Designing a nanobody against a Weeksellaceae DUF3574 protein

The starting nanobody finds no well-defined position on its target, a DUF3574 domain-containing protein from Weeksellaceae. All structures and binding effects here are computed predictions, not laboratory measurements.

Target: MKKLLTLLVLFLGLGMANAQNEKFNTFYIYNFINTSDAKTAVFTPIVTIQVENADNSEVRHEIHNQFTAYLKDYVKKKMGIDGVATFGRGEVWLRSVELDREEELAYTAKYQKDKKILFTGSDFDFKFVNPKK

Starting nanobody: EVQLVESGGGVVQPGGSLRLSCAASGFTISNYYTYWYRQAAGIERELIASISSRGFIYYVDSVKGRFTISRDNSENTMYLQMNSLRAEDTGLYYCAAKIYRGGYTDYYWGQGTLVTVSS

This is the structural model for those sequences.
């Protein structure tokens, strides 16, 4: 009885405190871009970004904006592709981003079989510039 | 306003079963990626199950075969059926939704529901 009650209080306290006070300093993001003829998709790797308050909506919006602009420029200049970028797929838990990317690749391969899947090269080197620094 | 509310936690003996519910409001649960996380004392929050908008299901190895994620669109609710519960399943269980809006992603959490597996 006392041992069980003590355990419950510890779990409640630790769980709530961790959820309310979690700080995120790392953001994970990928994206893909479809060619205008819809016959090709170009996927990025998952990029790790070190940034304070990575779960803050303004920070996340800025990361998404810069990443999408970088990807569009990369594929045009390096691959000769004009395309339509999707919404950037990023957040503060790596496993969640991994699952999102795995599913998107699997969905494309299964349901869009005529679409060629390409990947950005080793020269894909996005760097986030935090406007608040 | 987006809200997620967990329920169904409690105290159960090893080998027992519980069903957790995650009631969603302000969005249609089947349109988004949704998750179950758990947090044991002194450990970082762990993703244990997820279901995508397209119906792709993930389980962490430690719960595979014992837990089942599902959703009921008529009730706008996600479930976690937990069978063959073990002491190491004790923890605070959260549901979450990843919502893509306006070129960015927002992540919404419930308050958590406590599961205690004890003899």
């Amino acid at each position: 009885m006392k041992k069980l009650l003590t355990l419950l209080v510890l779990f409640l306290g630790l769980g709530m405190a961790n959820a309310q006070n979690e700080k995120f300093n790392t953001f994970y993001i990928y994206n893909f871009i479809n060619t205008s003829d819809a016959k090709t998709a170009v996927f990025t790797p998952i990029v790790t970004i070190q940034v304070e308050n990575a779960d803050n909506s303004e920070v996340r919006h800025e990361i998404h904006n810069q990443f999408t602009a970088y990807l569009k420029d990369y594929v045009k200049k390096k691959m000769g592709i004009d395309g339509v970028a999707t919404f950037g797929r990023g957040e503060v838990w790596l496993r969640s981003v991994e699952l999102d990317r795995e599913e998107e690749l699997a969905y494309t391969a299964k349901y869009q079989k005529d679409k060629k899947i390409l990947f950005t090269g080793s020269d894909f080197d996005f760097k986030f510039v935090n406007p608040k620094k | 306003e987006v809200q997620l509310v967990e329920s169904g936690g409690g105290v159960v003996q090893p080998g027992g079963s519980l069903r957790l519910s995650c009631a969603a409001s302000g969005f249609t649960i089947s349109n988004y990626y949704t998750y179950w996380y758990r947090q044991a004392a002194g450990i970082e929050r762990e993703l244990i199950a997820s279901i995508s908008s397209r119906g792709f299901i993930y389980y962490v190895d430690s719960v595979k075969g014992r837990f089942t994620i599902s959703r009921d669109n008529s009730e706008n609710t996600m479930y976690l059926q937990m069978n063959s519960l073990r002491a190491e399943d004790t923890g605070l269980y959260y549901c979450a939704a990843k919502i893509y809006r306006g070129g960015y992603t927002d992540y919404y959490w419930g308050q958590g529901t406590l599961v205690t597996v004890s003899s």

Numbering is sequential along each chain, not by an antibody scheme. Every design mutates the incumbent, the best nanobody so far.

1. Problem: What does Y33R/F56W/T105S do, with mutations in CDR1, CDR2 and CDR3 respectively? Solution: It is predicted to improve binding and becomes the incumbent. A defined pose emerges, with Arg33 forming a salt bridge to target Glu103, Trp56 lying against that same glutamate, and Ser105 grazing target Arg60. Charge pairing plausibly helps, but no mutation can be credited alone.

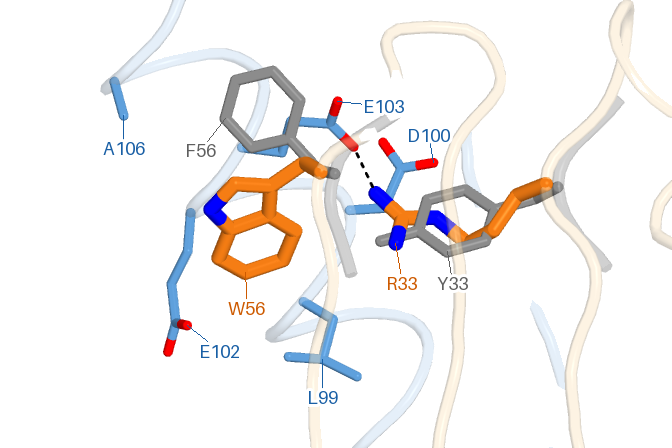
F56W and Y33R near target Asp100 and Glu103, with old side chains gray, new ones orange and target residues blue. Throughout, dashed lines are the polar contacts of just the one model drawn; the description keeps to bonds found in a majority of the models.

2. Problem: How does a larger ring in CDR2, Y58W, fare? Solution: It is predicted to be advantageous and is kept. Like the tyrosine, Trp58 rests against target helix residues Arg95 and Leu99, and its broader ring probably covers their aliphatic surfaces better.

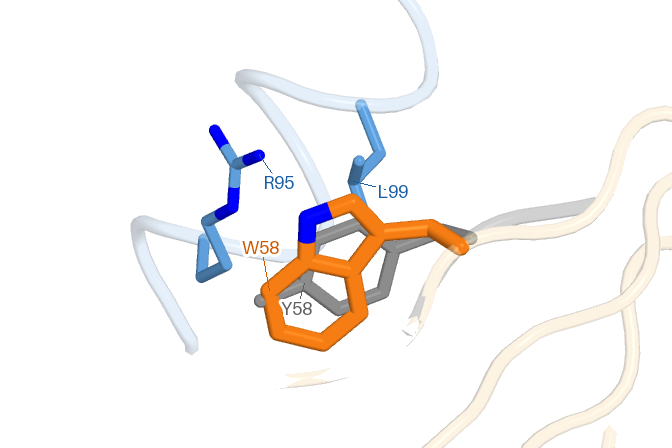
Y58W beside target Arg95 and Leu99.

3. Problem: What follows from S52N/Y107M, in CDR2 and CDR3? Solution: The design scores above the incumbent and replaces it. Asn52 preserves the serine's hydrogen bond to target Glu103. Met107 still touches target Glu91 but gives up the tyrosine's contacts with target Trp93 and Ser96. Elsewhere, binder Trp56 reaches target Tyr111, while binder Arg54 loses a salt bridge to target Glu103. These exchanges do not readily explain the gain.

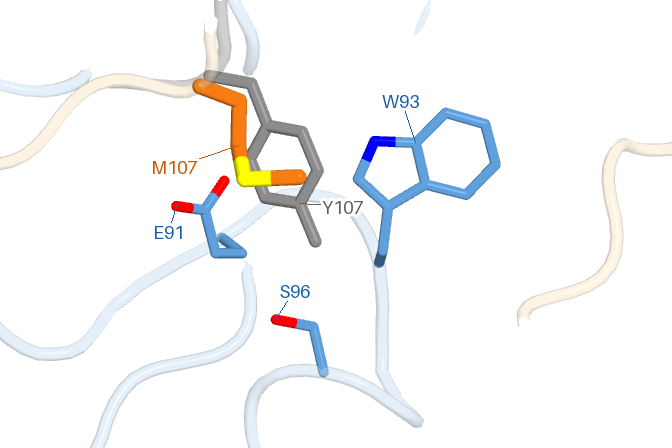
Y107M with target Glu91, Trp93 and Ser96.

4. Problem: What happens when Y104S removes a ring from CDR3? Solution: The mutation is predicted to be beneficial and is carried forward. The tyrosine lies along target His61, His64 and Asn65, hydrogen-bonding to the last. Ser104 stays against the histidines and bonds to His64 instead, while binder Asp106 gains a hydrogen bond to target Ser57. A small polar residue may let the loop settle better on this helix.

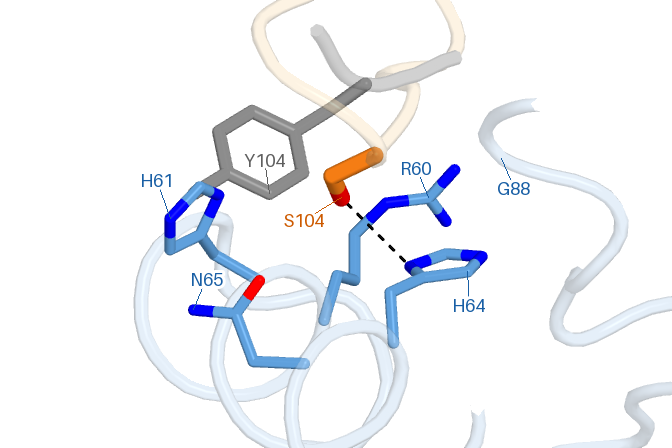
Y104S beside target His61, His64 and Asn65.

5. Problem: What does an acid do in CDR2, as in W58D? Solution: It is predicted to be severely damaging. Where tryptophan covers target Arg95 and Leu99, aspartate leaves the nanobody without a reliable placement. Despite the nearby positive charge, this patch seems to need hydrophobic bulk.

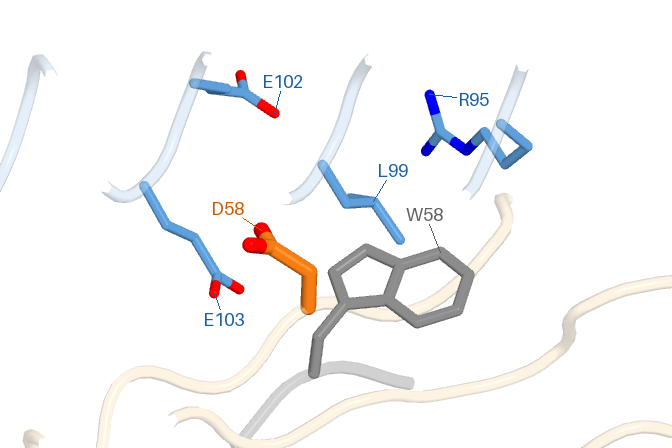
W58D near target Arg95 and Leu99.

6. Problem: How does CDR3 take K98Y/Y100F/S105Q? Solution: The design scores far below the incumbent. Tyr98 retains a hydrogen bond to the backbone of target Gly90, and Phe100 still meets target Phe87. However, binder positions 103 and 105 lose their bonds to the backbone of target Gly88, and bonds to target His64 and Ser96 also disappear. The bulkier replacements may disturb a closely fitted network.

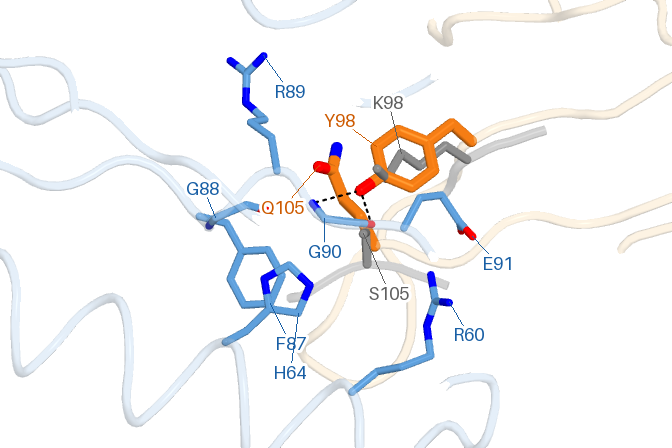
K98Y and S105Q with target Arg60, Gly88, Gly90 and Glu91.

7. Problem: What if G103H gives a CDR3 glycine a side chain? Solution: The mutation is predicted to be neutral, so the incumbent stays. His103 keeps the backbone-to-backbone bond with target Gly88 and adds contact with target Thr68 and Ala85. Binder Lys98 now lies near target Arg60, and their repulsion may cancel any gain.

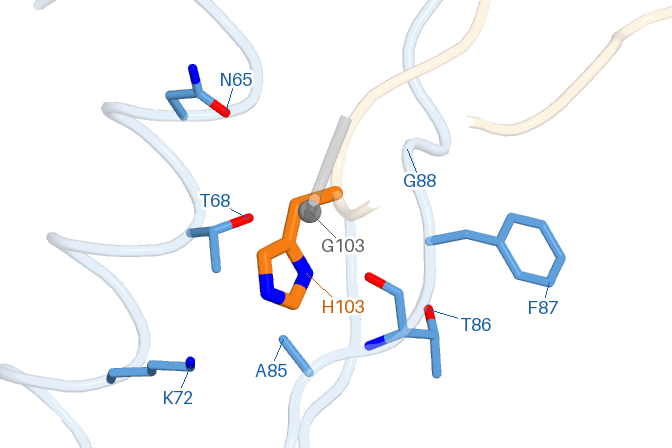
G103H among target Thr68, Ala85 and Gly88.

8. Problem: What comes of W58D/K98L/Y100L, spanning CDR2 and CDR3? Solution: It is predicted to impair binding greatly. The original residues engage target Arg95, Leu99, Gly90 and Phe87, whereas this design cannot be placed with confidence. W58D does that alone, so we learn little about the leucines.

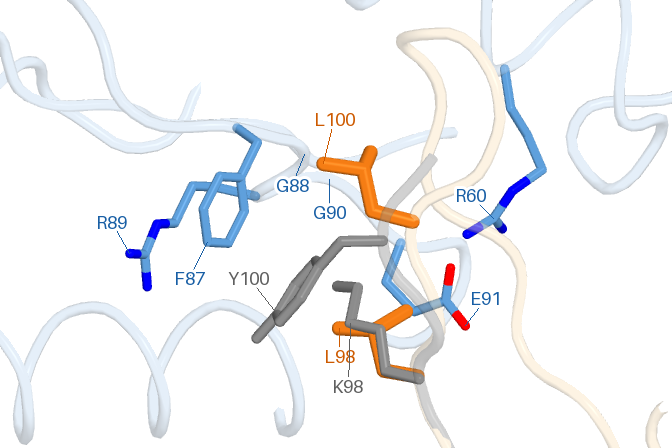
K98L and Y100L, laid onto the incumbent's pose, near target Phe87 and Gly90.

9. Problem: Where does R33T/Y100F/S104I, in CDR1 and CDR3, land? Solution: It scores far below the incumbent. Arg33 pairs with target Asp100 and Glu103, but Thr33 makes no lasting contact. Ile104 touches the target histidines without the hydrogen bond to His64, while Phe100 stays on target Phe87. Lost polar contacts are the likely cost, even though binder Lys98 picks up target Asp100.

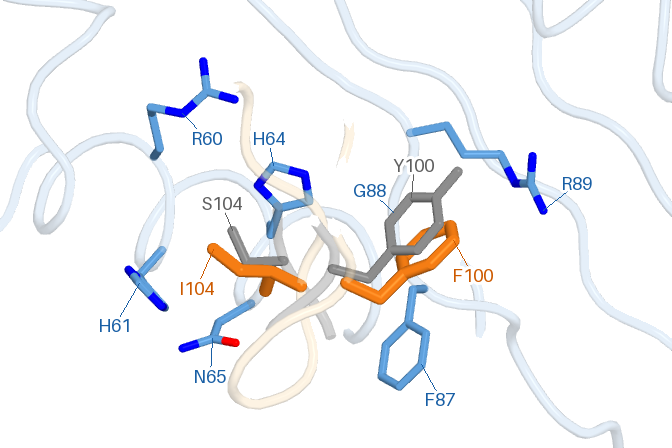
S104I and Y100F with target His61, His64 and Phe87.

10. Problem: How does a small branched residue in CDR3, Y100V, compare? Solution: It is predicted to be helpful, giving a new incumbent. Valine, like tyrosine, leans on target Phe87. The pose shifts, and the backbone of target Gly88 bonds to binder Lys98 in place of binder Gly103. A compact hydrophobic group apparently suffices and may seat the loop better.

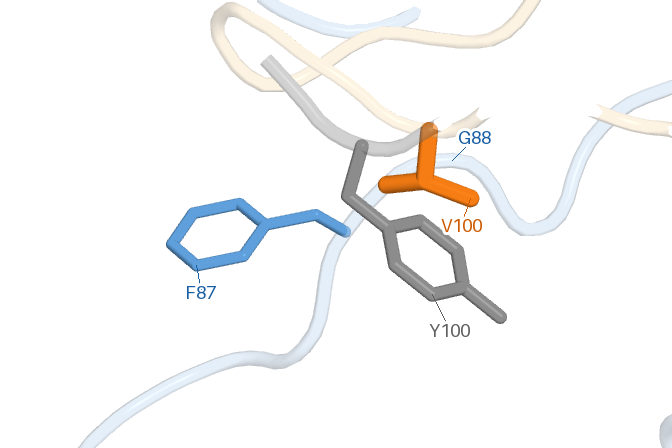
Y100V beside target Phe87 and Gly88.

11. Problem: What is the effect of N52P in CDR2? Solution: It is predicted to be strongly deleterious. Asn52 donates a hydrogen bond to target Glu103, and with proline no dependable pose remains. Proline cannot donate that bond and may also distort the loop.

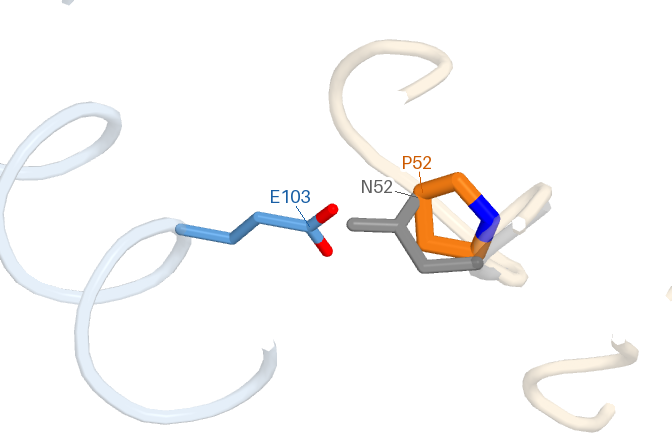
N52P near target Glu103.

12. Problem: What about R54Y, also in CDR2? Solution: It is predicted to be harmful. Tyr54 keeps contact with target Tyr107, but the arginine's salt bridge to target Glu104 gives way to a hydrogen bond and packing, in a shifted pose. This acidic helix seems to prefer a positive partner.

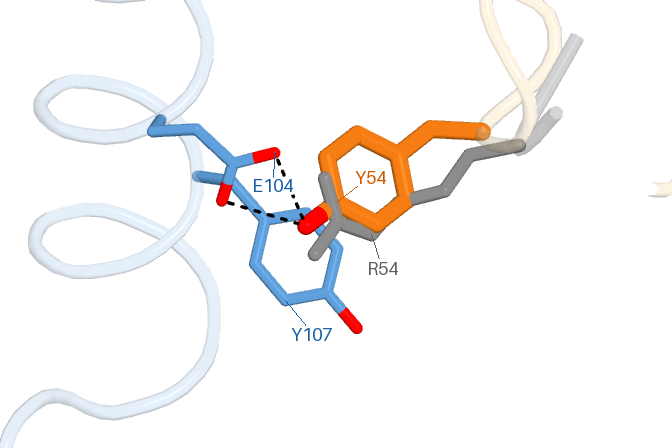
R54Y with target Glu104 and Tyr107.

13. Problem: How does R33N/W58Y, in CDR1 and CDR2, perform? Solution: The pair is predicted to be very damaging. Asn33 only brushes target Asp100, forfeiting the arginine's salt bridges, and the nanobody moves. Tyr58 touches target Leu99 and hydrogen-bonds to target Arg95 instead of lying against it. Both mutations may contribute, since design 2 already favors tryptophan.

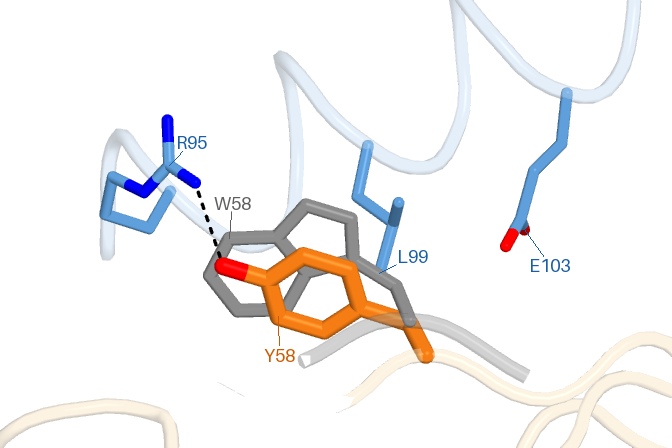
W58Y beside target Arg95 and Leu99.

14. Problem: What does W56F/S105N/M107R bring to CDR2 and CDR3? Solution: It is predicted to impair binding sharply. The smaller Phe56 loses target Ala106, while Asn105 adds contact with target His64. Arg107 forms salt bridges to target Asp55 and Glu91 but, like binder Lys98, sits near target Arg60 in an altered pose. Repulsion and lost packing may outweigh the new bonds.

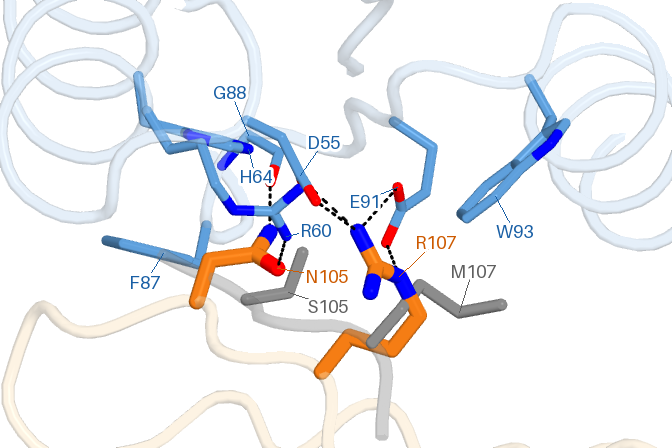
S105N and M107R among target Asp55, Arg60, His64 and Glu91.

15. Problem: What results from R54I/S104N, in the same loops? Solution: The design scores far below the incumbent. Ile54 keeps target Tyr107 but cannot pair with target Glu104, and Asn104 keeps target His61 but loses His64. The pose moves and hydrogen bonds to target Gly88 break, so the cost is probably spread across the interface.

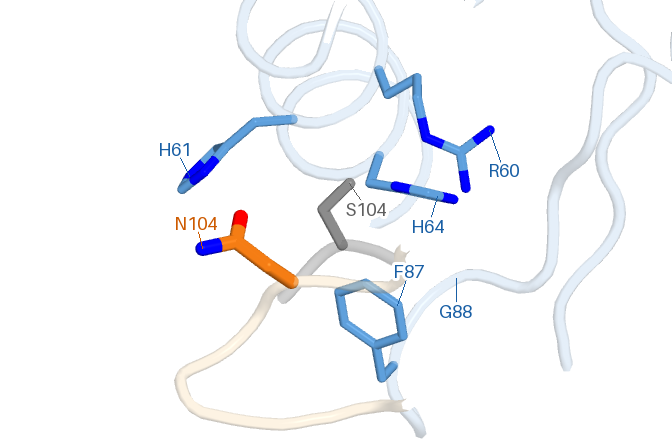
S104N near target His61, His64 and Gly88.

16. Problem: How do CDR1 and CDR3 respond to R33H/K98D/M107Y? Solution: The combination is predicted to be highly deleterious, and no settled pose is found. It removes Arg33, the partner of target Asp100 and Glu103, and puts an acid where Lys98 pairs with target Glu91, which Met107 also touches. Charge mismatch is a reasonable inference, though no mutation is isolated.

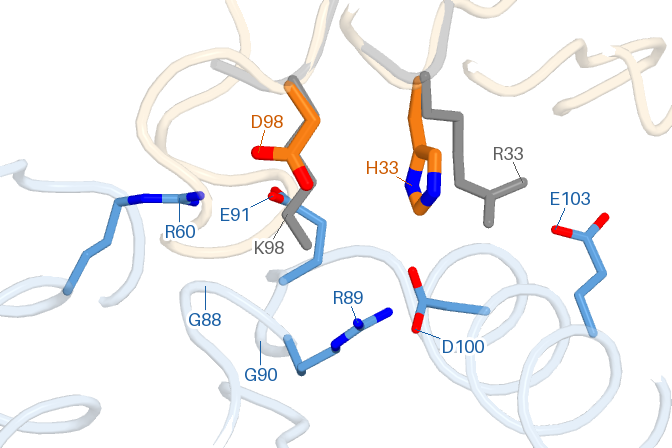
R33H and K98D, overlaid on the incumbent's pose, near target Glu91, Asp100 and Glu103.

The best overall is design 10, carrying Y33R/S52N/F56W/Y58W/Y100V/Y104S/T105S/Y107M. It scores far above the start and has a confidently predicted interface.

Final nanobody: EVQLVESGGGVVQPGGSLRLSCAASGFTISNYRTYWYRQAAGIERELIASINSRGWIWYVDSVKGRFTISRDNSENTMYLQMNSLRAEDTGLYYCAAKIVRGGSSDMYWGQGTLVTVSS

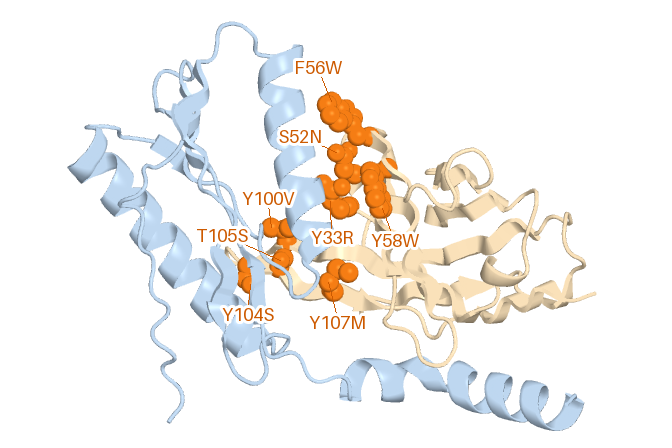
The whole final complex, with the target pale blue, the nanobody pale orange and mutated side chains as orange spheres.

What, then, does this target want? Along its acidic helix, the predictions favor positive charge and hydrogen-bond donors: binder Arg33 for target Asp100 and Glu103, Arg54 for target Glu104, and Asn52 for target Glu103. They also favor broad rings there, with binder Trp58 over target Arg95 and Leu99, and Trp56 reaching target Ala106, Tyr107 and Tyr111.

In CDR3, they favor compact residues: hydrophobic Val100 on target Phe87, and polar Ser104 and Ser105 bonding to target His64, Arg60 and Gly88. Binder Lys98 holds the target loop from Gly88 to Glu91, while framework Tyr37, Arg45 and Trp109 gather around target Trp93.

The predictions disfavor aspartate at binder position 58, proline at 52 and loss of the charge at 54. Less certainly, because the evidence comes from combined mutations, they also disfavor replacing Arg33 or Lys98, enlarging Ser104 or Ser105, and adding positive charge near target Arg60.